# Fitting a minibinder to CbpM

How can one small protein complement a surface that is acidic in one place, oily in another and basic in a third? This site on the bacterial chaperone modulatory protein CbpM poses that problem, with a carboxylate-bearing loop, a hydrophobic patch and a run of helical arginines.

The target sequence is: MEDDVLTGNIVGREDVLTVEELASACHAEVTWVAELIEVGILAERGHDRAAWRFCATDLVCARRAARLQRDFEASIETVAVMLDLLNEIDRLRERLRRAGLDVDD

The starting design, a 63-residue minibinder, is: SRDRIRLVLDVMNNVEDDDEQDRMIDLILGMPDEEVERHARAIEAAGPAGLERFLRYLRRLLQ

The two are predicted to dock like this:
Amino acid sequence: MEDDVLTGNIVGREDVLTVEELASACHAEVTWVAELIEVGILAERGHDRAAWRFCATDLVCARRAARLQRDFEASIETVAVMLDLLNEIDRLRERLRRAGLDVDD
Amino acid sequence: SRDRIRLVLDVMNNVEDDDEQDRMIDLILGMPDEEVERHARAIEAAGPAGLERFLRYLRRLLQ
């Protein structure tokens, strides 16, 4: 029986990745993750990169940012706006679904 | 727990189509914690076969 299962990360913290793991999951460098924080795509989390931890929502935001930047060859600042708009679309779709209006596709 | 992150990473690492991947991830983000834990445990117990069953389950939800 394993005491704690750790895939090279901090034991005991639930649903978190290190900055290196997040960068790897996005096929990017740690400095790119720092850019995501700088422009506000990811929340601020202090000065010590070795202590940064990222949850599932951070991973999805970073992945979407990487794809938008690749697909549109967009600046990171433009990607931040795109992500805000996509989040708003998701919120609006959820409100419509709750009101019984299937507005999909 | 790292269960939700593990499931998301499993999809990212094993589903090539970007649109299908995004839709599967959205399903995982919307799952209750207890459901996430059940899936994570099932994959852990069965290895690659468990992962394949989970991916097939997600595909059915998308249809």

All structures and binding outcomes here are computed predictions, with nothing measured in a laboratory.

At the start, the binder's N-terminal end meets the target loop around D15 and V16. Its first helix lies against target A56 and L59, and its second reaches target V60 and R67. Each trial mutates the working design, meaning the best binder so far, and is compared with it. Both chains have a position 21 at the interface, so note which is meant.

## The hydrophobic patch and its rim

Binder L9 rests against target L59, while binder E44, in the third helix, has no lasting contact with the target. Would the L9E and E44L variant bind more weakly than the working design, or more strongly?

More weakly, the prediction says. The new E9 only grazes target A25 and L59, and binder L44 stays out of contact. A carboxylate is probably a poor replacement for leucine beside a nonpolar surface, though E44L may also contribute.

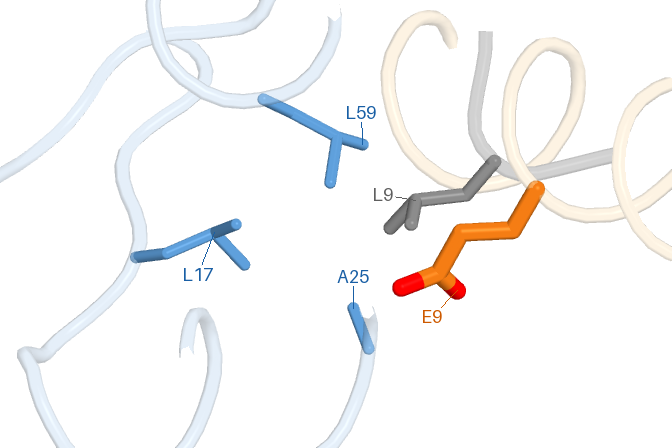
L9E beside target L17, A25 and L59, with the old side chain in gray, the new one in orange and target residues in blue. Only one of the repeated predictions is pictured each time, with dashes for its possible hydrogen bonds; some don't hold up in repeat predictions, and the text doesn't count them.

The next trial pairs L9V, which shortens the leucine touching target L59, with D22Y, which replaces an aspartate salt-bridged to target R67. True or false: this variant would outperform the working design.

False, it is predicted to do far worse. The binder cannot be placed reliably, so there are no new contacts to read. Lost hydrophobic reach and a lost charge pair are both plausible causes.

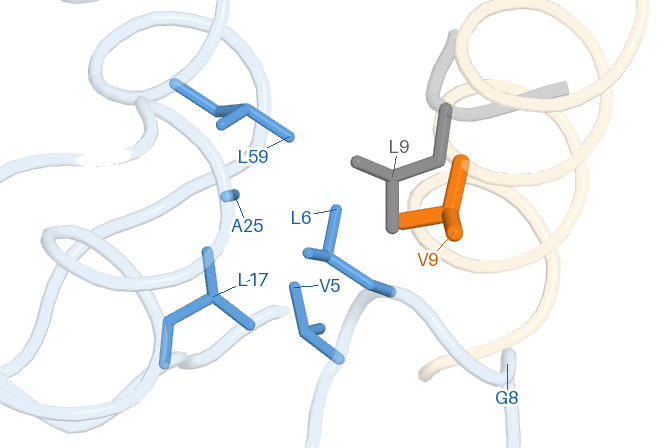
L9V with nearby target residues, including L17, A25 and L59.

L9G removes the side chain that meets target L59, and D22E lengthens the acid paired with target R67. Following these mutations, how does the binder compare with the working design?

It is expected to bind far worse, and no dependable complex emerges. Since the charge at binder position 22 survives, suspicion falls on glycine, which offers little packing surface and tends to destabilize helices. The longer acid could also fit poorly.

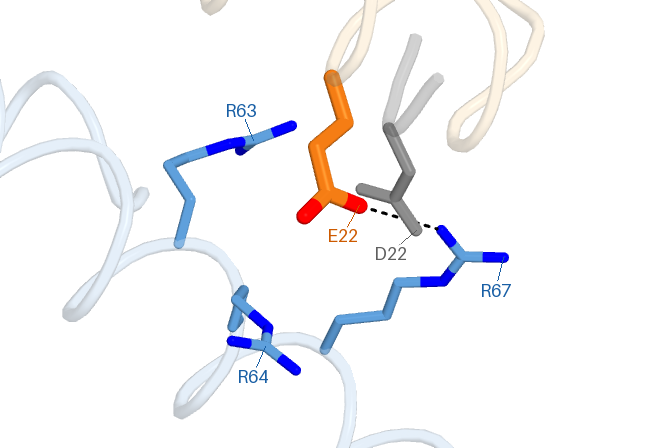
D22E near target R63, R64 and R67.

Binder I5 nestles among target D15, V16, L17 and A56, and binder D22 pairs with target R67. Could you say whether I5L with D22Q is a favorable change?

No, it is computed to be unfavorable. The binder shifts, with L5 trading target V16 for L59 and Q22 merely brushing target R64. Binder N13 gains a hydrogen bond to target R63, but binder M12 and D18 lose their packing against target L59 and R67, respectively. Altered branching, lost charge or both may unseat the helices. The starting sequence remains the working design.

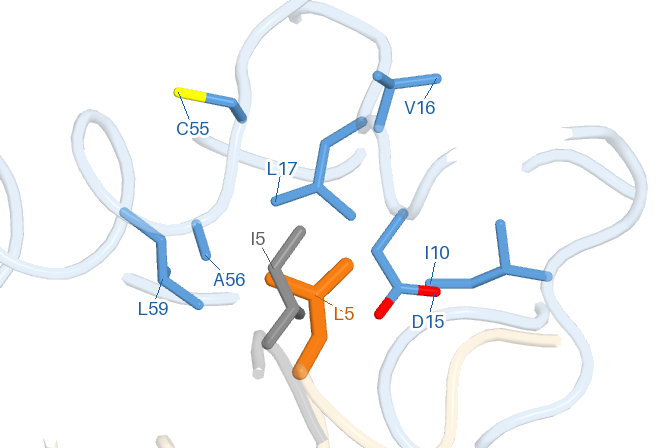
I5L among target residues including D15, V16, L17, A56 and L59.

Binder I25, in the second helix, leans on target V60, whereas binder I43, in the third, makes no persistent contact. Would I25Q with I43V weaken binding or strengthen it?

Strengthen it greatly, according to the prediction, and both mutations enter the working design. Q25 still touches target V60, and V43 remains off the interface. Elsewhere, binder V8 now meets target V60, and binder L29 settles against target A56 and T57.

Glutamine can pack through its methylene groups while offering a polar tip, which may suit the border between a hydrophobic patch and arginines. The smaller valine might instead adjust how the binder's helices sit together. The trial cannot assign the credit to either.

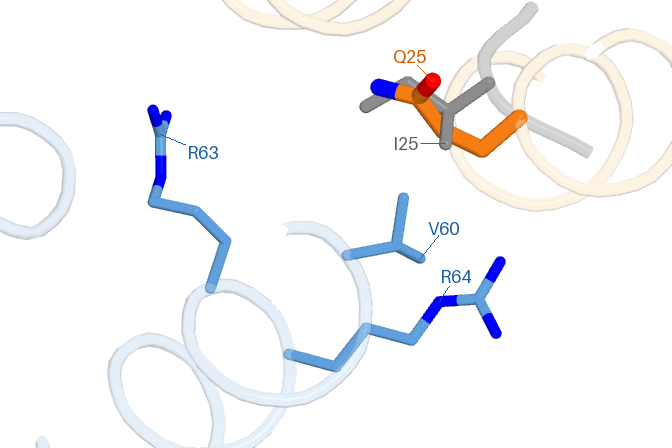
I25Q beside target V60, R63 and R64.

## The arginine-bearing helix

Binder Q21 only skims target R67, and binder P48, in the fourth helix, has no regular partner on the target. True or false: Q21E with P48E would outperform the working design.

True, it is predicted to bind better, and both mutations are carried forward. Binder E21 lies against target R63 and forms salt bridges with R63 and R67. Binder D18 adds a backbone hydrogen bond to target R67, while binder M12 loses touch with target V60. An acid between neighboring arginines is the likeliest explanation. E48 makes no lasting contact, but an effect on the fold or overall charge cannot be excluded.

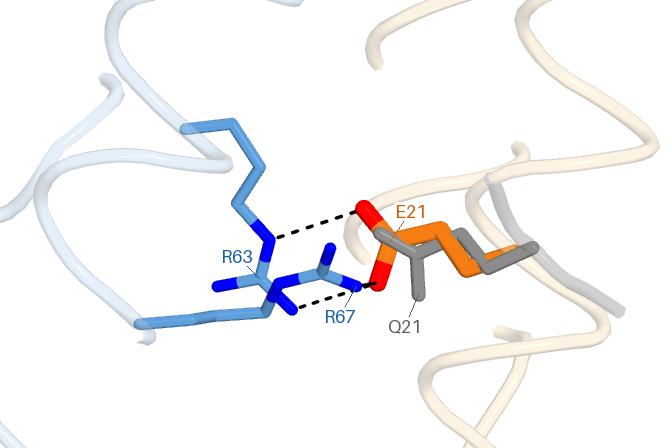
Q21E with target R63 and R67.

D3E lengthens a residue that lightly touches target D15, and E21Y replaces the glutamate bridging target R63 and R67. How does this binder compare with the working design?

Its modelled binding is far worse, with no trustworthy placement on the target. Tyrosine can stack against arginine, but it lacks the negative charge and needs more room. That seems a likelier cause than the conservative D3E.

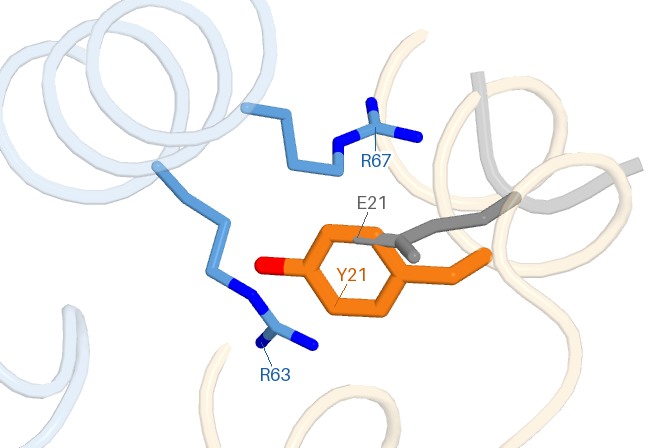
Binder mutation E21Y with target R63 and R67.

Binder R4 makes a backbone hydrogen bond to target D15 and touches target A56, while binder E21 pairs with target R63 and R67. Is reversing both charges, through R4D and E21R, favorable?

No, it is predicted to be highly unfavorable, and the bound arrangement is too uncertain to describe. Repulsion is a reasonable inference, since the mutations would put an acid near the target's acidic loop and an arginine among its arginines.

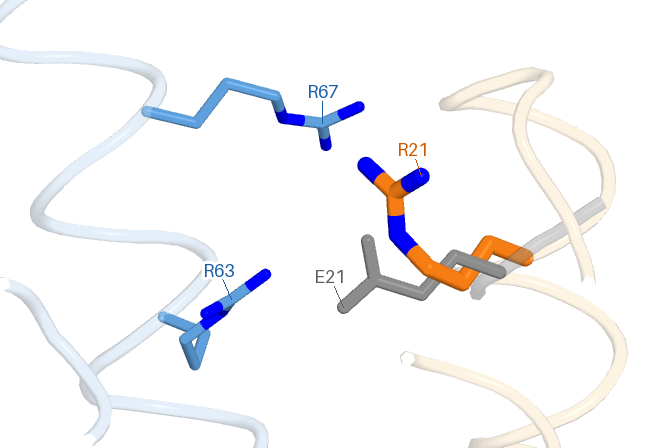
Binder mutation E21R alongside target R63 and R67.

R4K and E21D preserve the charges of those same residues, the first at target D15 and A56, the second at target R63 and R67. Would this variant bind more weakly than the working design, or more strongly?

Much more weakly, by the computed result. K4 still touches target A56 but loses the hydrogen bond to target D15. Binder D21 hardly reaches target R67 and forms no salt bridge, although binder M12 regains target V60. Charge alone appears insufficient. Aspartate is one methylene shorter than glutamate and may lack the reach, and the lysine may add its own cost.

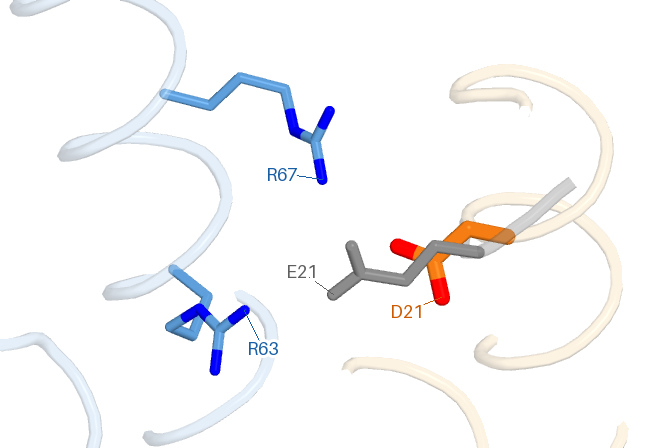
Binder mutation E21D near target R63 and R67.

Now E21D, at the acid linking target R63 and R67, comes with L29A, which trims a leucine covering target A56, T57 and V60. True or false: this pair would beat the working design.

False, it is expected to fall far short. Here D21 keeps a salt bridge to target R63 but misses R67, and A29 has no sustained contact. Binder S1 also loses its backbone hydrogen bond with target R13. In neither E21D variant does aspartate span the arginines, and uncovering the hydrophobic patch probably compounds the loss.

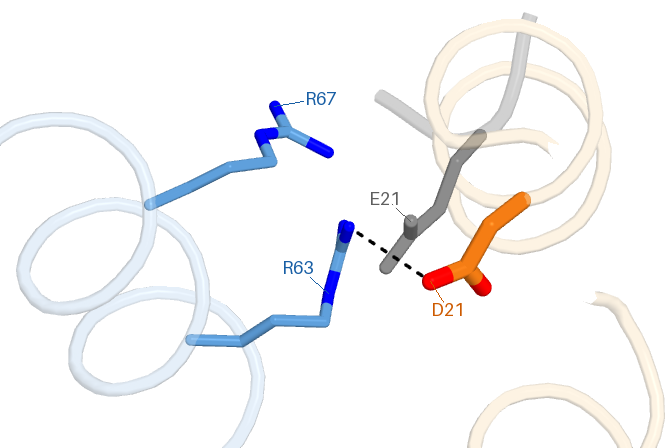
Binder mutation E21D facing target R63 and R67.

Binder M12 lies across target L59 and R63, and binder D26 forms a salt bridge with target R64. Following M12E and D26E, how does binding compare with the working design?

It is predicted to be far worse. E12 gains a salt bridge to target R63, and E26 retains the one to target R64. However, binder position 12 no longer covers target L59, and binder D18 and D22 lose backbone hydrogen bonds to target R67 and R64, respectively. A new charge pair apparently cannot repay the lost nonpolar contact and the disturbance along the second helix.

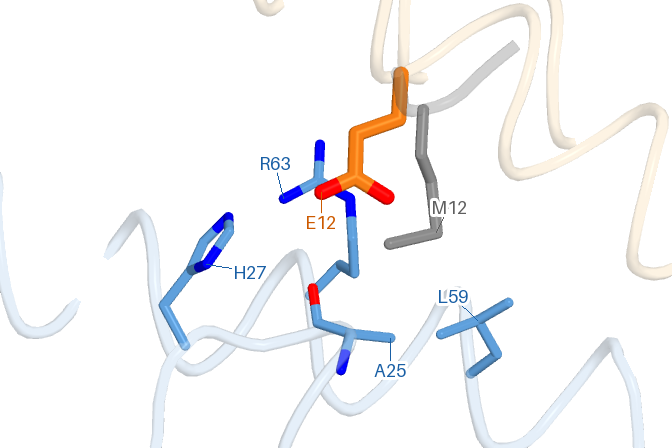
M12E near target A25, H27, L59 and R63.

## The acidic loop and its neighbors

Binder R2 hydrogen-bonds to the backbone of target V16 and forms a salt bridge with the target's own E21. Binder V8 sits against target L59 and V60. Would you call R2D with V8I favorable?

No, the prediction is unfavorable. I8 extends its contacts to target A56, but D2 simply rests on target V16, without the arginine's polar interactions. Their loss probably outweighs any benefit from the added packing.

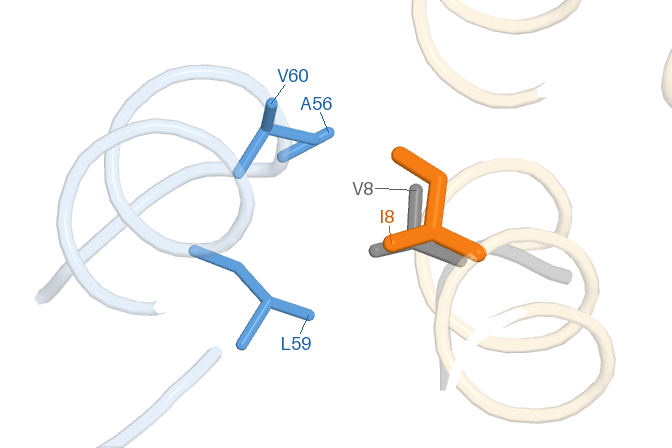
V8I against target A56, L59 and V60.

R2F replaces the arginine that holds target V16 and E21, and R4H replaces the one at target D15 and A56. Would binding be weaker than in the working design, or stronger?

Far weaker, as modelled. F2 finds no stable contact, H4 just grazes target A56, and binder S1 loses its backbone bond with target R13. The rings seem unable to reproduce what the long, flexible arginines provide, leaving the binder's N-terminal end less well attached.

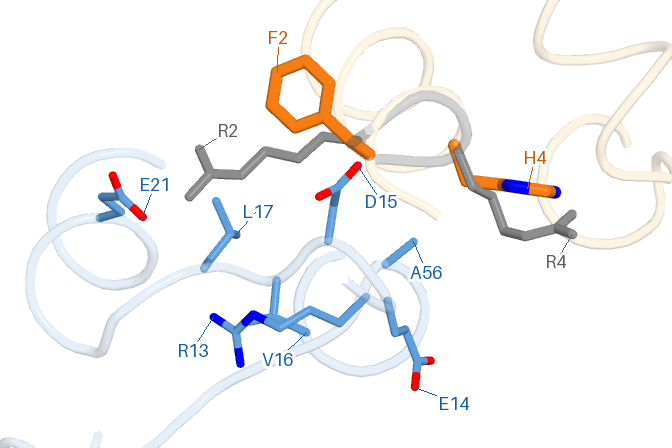
R2F and R4H with target residues including R13, D15, V16, E21 and A56.

Binder R2 engages target V16 and E21. In the working design, binder D22 forms salt bridges with target R64 and R67, plus a backbone hydrogen bond to R64. True or false: R2W with D22Y would do better.

False, it is computed to do much worse. W2 lies against target V16 and L17, while Y22 touches target V60 and R64 and hydrogen-bonds to the latter. The salt bridges at both positions disappear, as do binder D26's bridge to target R64 and binder E21's packing against target R63. Aromatic surface appears to be a poor substitute for this charged network.

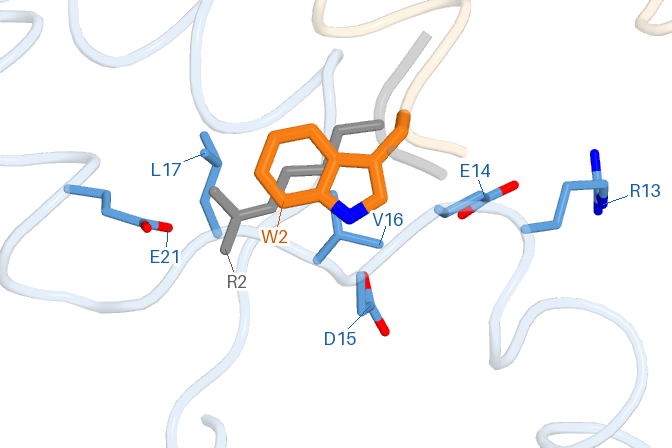
R2W beside the target loop from R13 to L17 and target E21.

Binder S1 makes backbone-to-backbone hydrogen bonds with target R13 and D15, next to binder R2's hold on target V16 and E21. Following S1W and R2H, how does the binder compare with the working design?

Its predicted binding is far worse. W1 contacts target L6 and V16, and H2 contacts target E14 and D15, but the hydrogen bonds and salt bridge are gone. The new side chains may pull the backbone out of register with the loop.

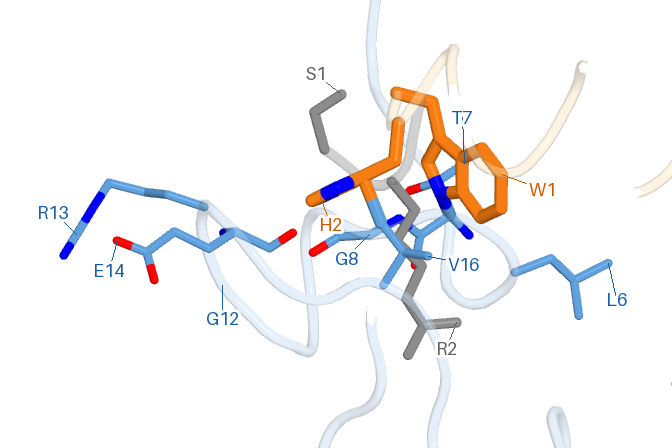
S1W and R2H among target residues including L6, R13, E14 and V16.

Binder I5 fits among target D15, V16, L17 and A56, with a backbone hydrogen bond to D15. Binder D18 holds target R67 through a salt bridge and a backbone hydrogen bond, but sits near the like-charged target D71. Is I5V with D18I a favorable change?

No, it is expected to be strongly unfavorable. V5 retains only target L17 and A56, and I18 touches target R67 without polar bonds. Binder S1 loses its bond to target R13, and binder D22 its salt bridge to target R67. Any relief from repulsion is probably outweighed by loosening at both ends of the interface.

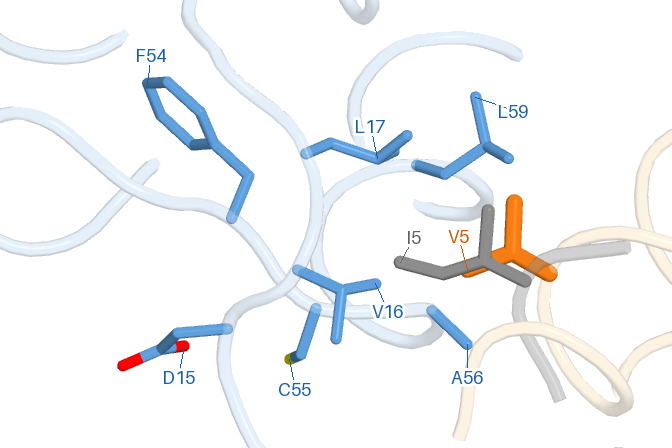
I5V surrounded by target residues including D15, V16, L17 and A56.

## The whole interface

The best design carries Q21E, I25Q, I43V and P48E. It is predicted to bind far better than the start, with a confidently modelled interface.

Its sequence is: SRDRIRLVLDVMNNVEDDDEEDRMQDLILGMPDEEVERHARAVEAAGEAGLERFLRYLRRLLQ

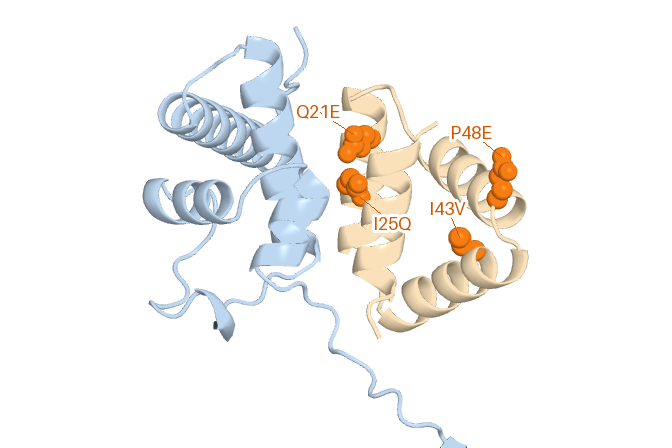
The final complex, with the target in pale blue, the binder in pale orange and side chains that differ from the start as orange spheres.

What does CbpM want from a binder? Every trial changes two residues, so preferences at single positions are inferences. At the target's acidic loop, the predictions favor a small binder S1 that pairs through its backbone, arginines at positions 2 and 4, and isoleucine at 5. Over target A56, L59 and V60, they favor nonpolar side chains such as binder V8, L9, M12 and L29, with Q25 at the rim. Opposite target R63, R64 and R67, they favor the binder acids D18, E21, D22 and D26, with the full length of glutamate at 21.

The predictions argue against shrinking or charging the binder's hydrophobic contacts, reversing its paired charges, and trading its salt bridges or backbone hydrogen bonds for aromatic bulk.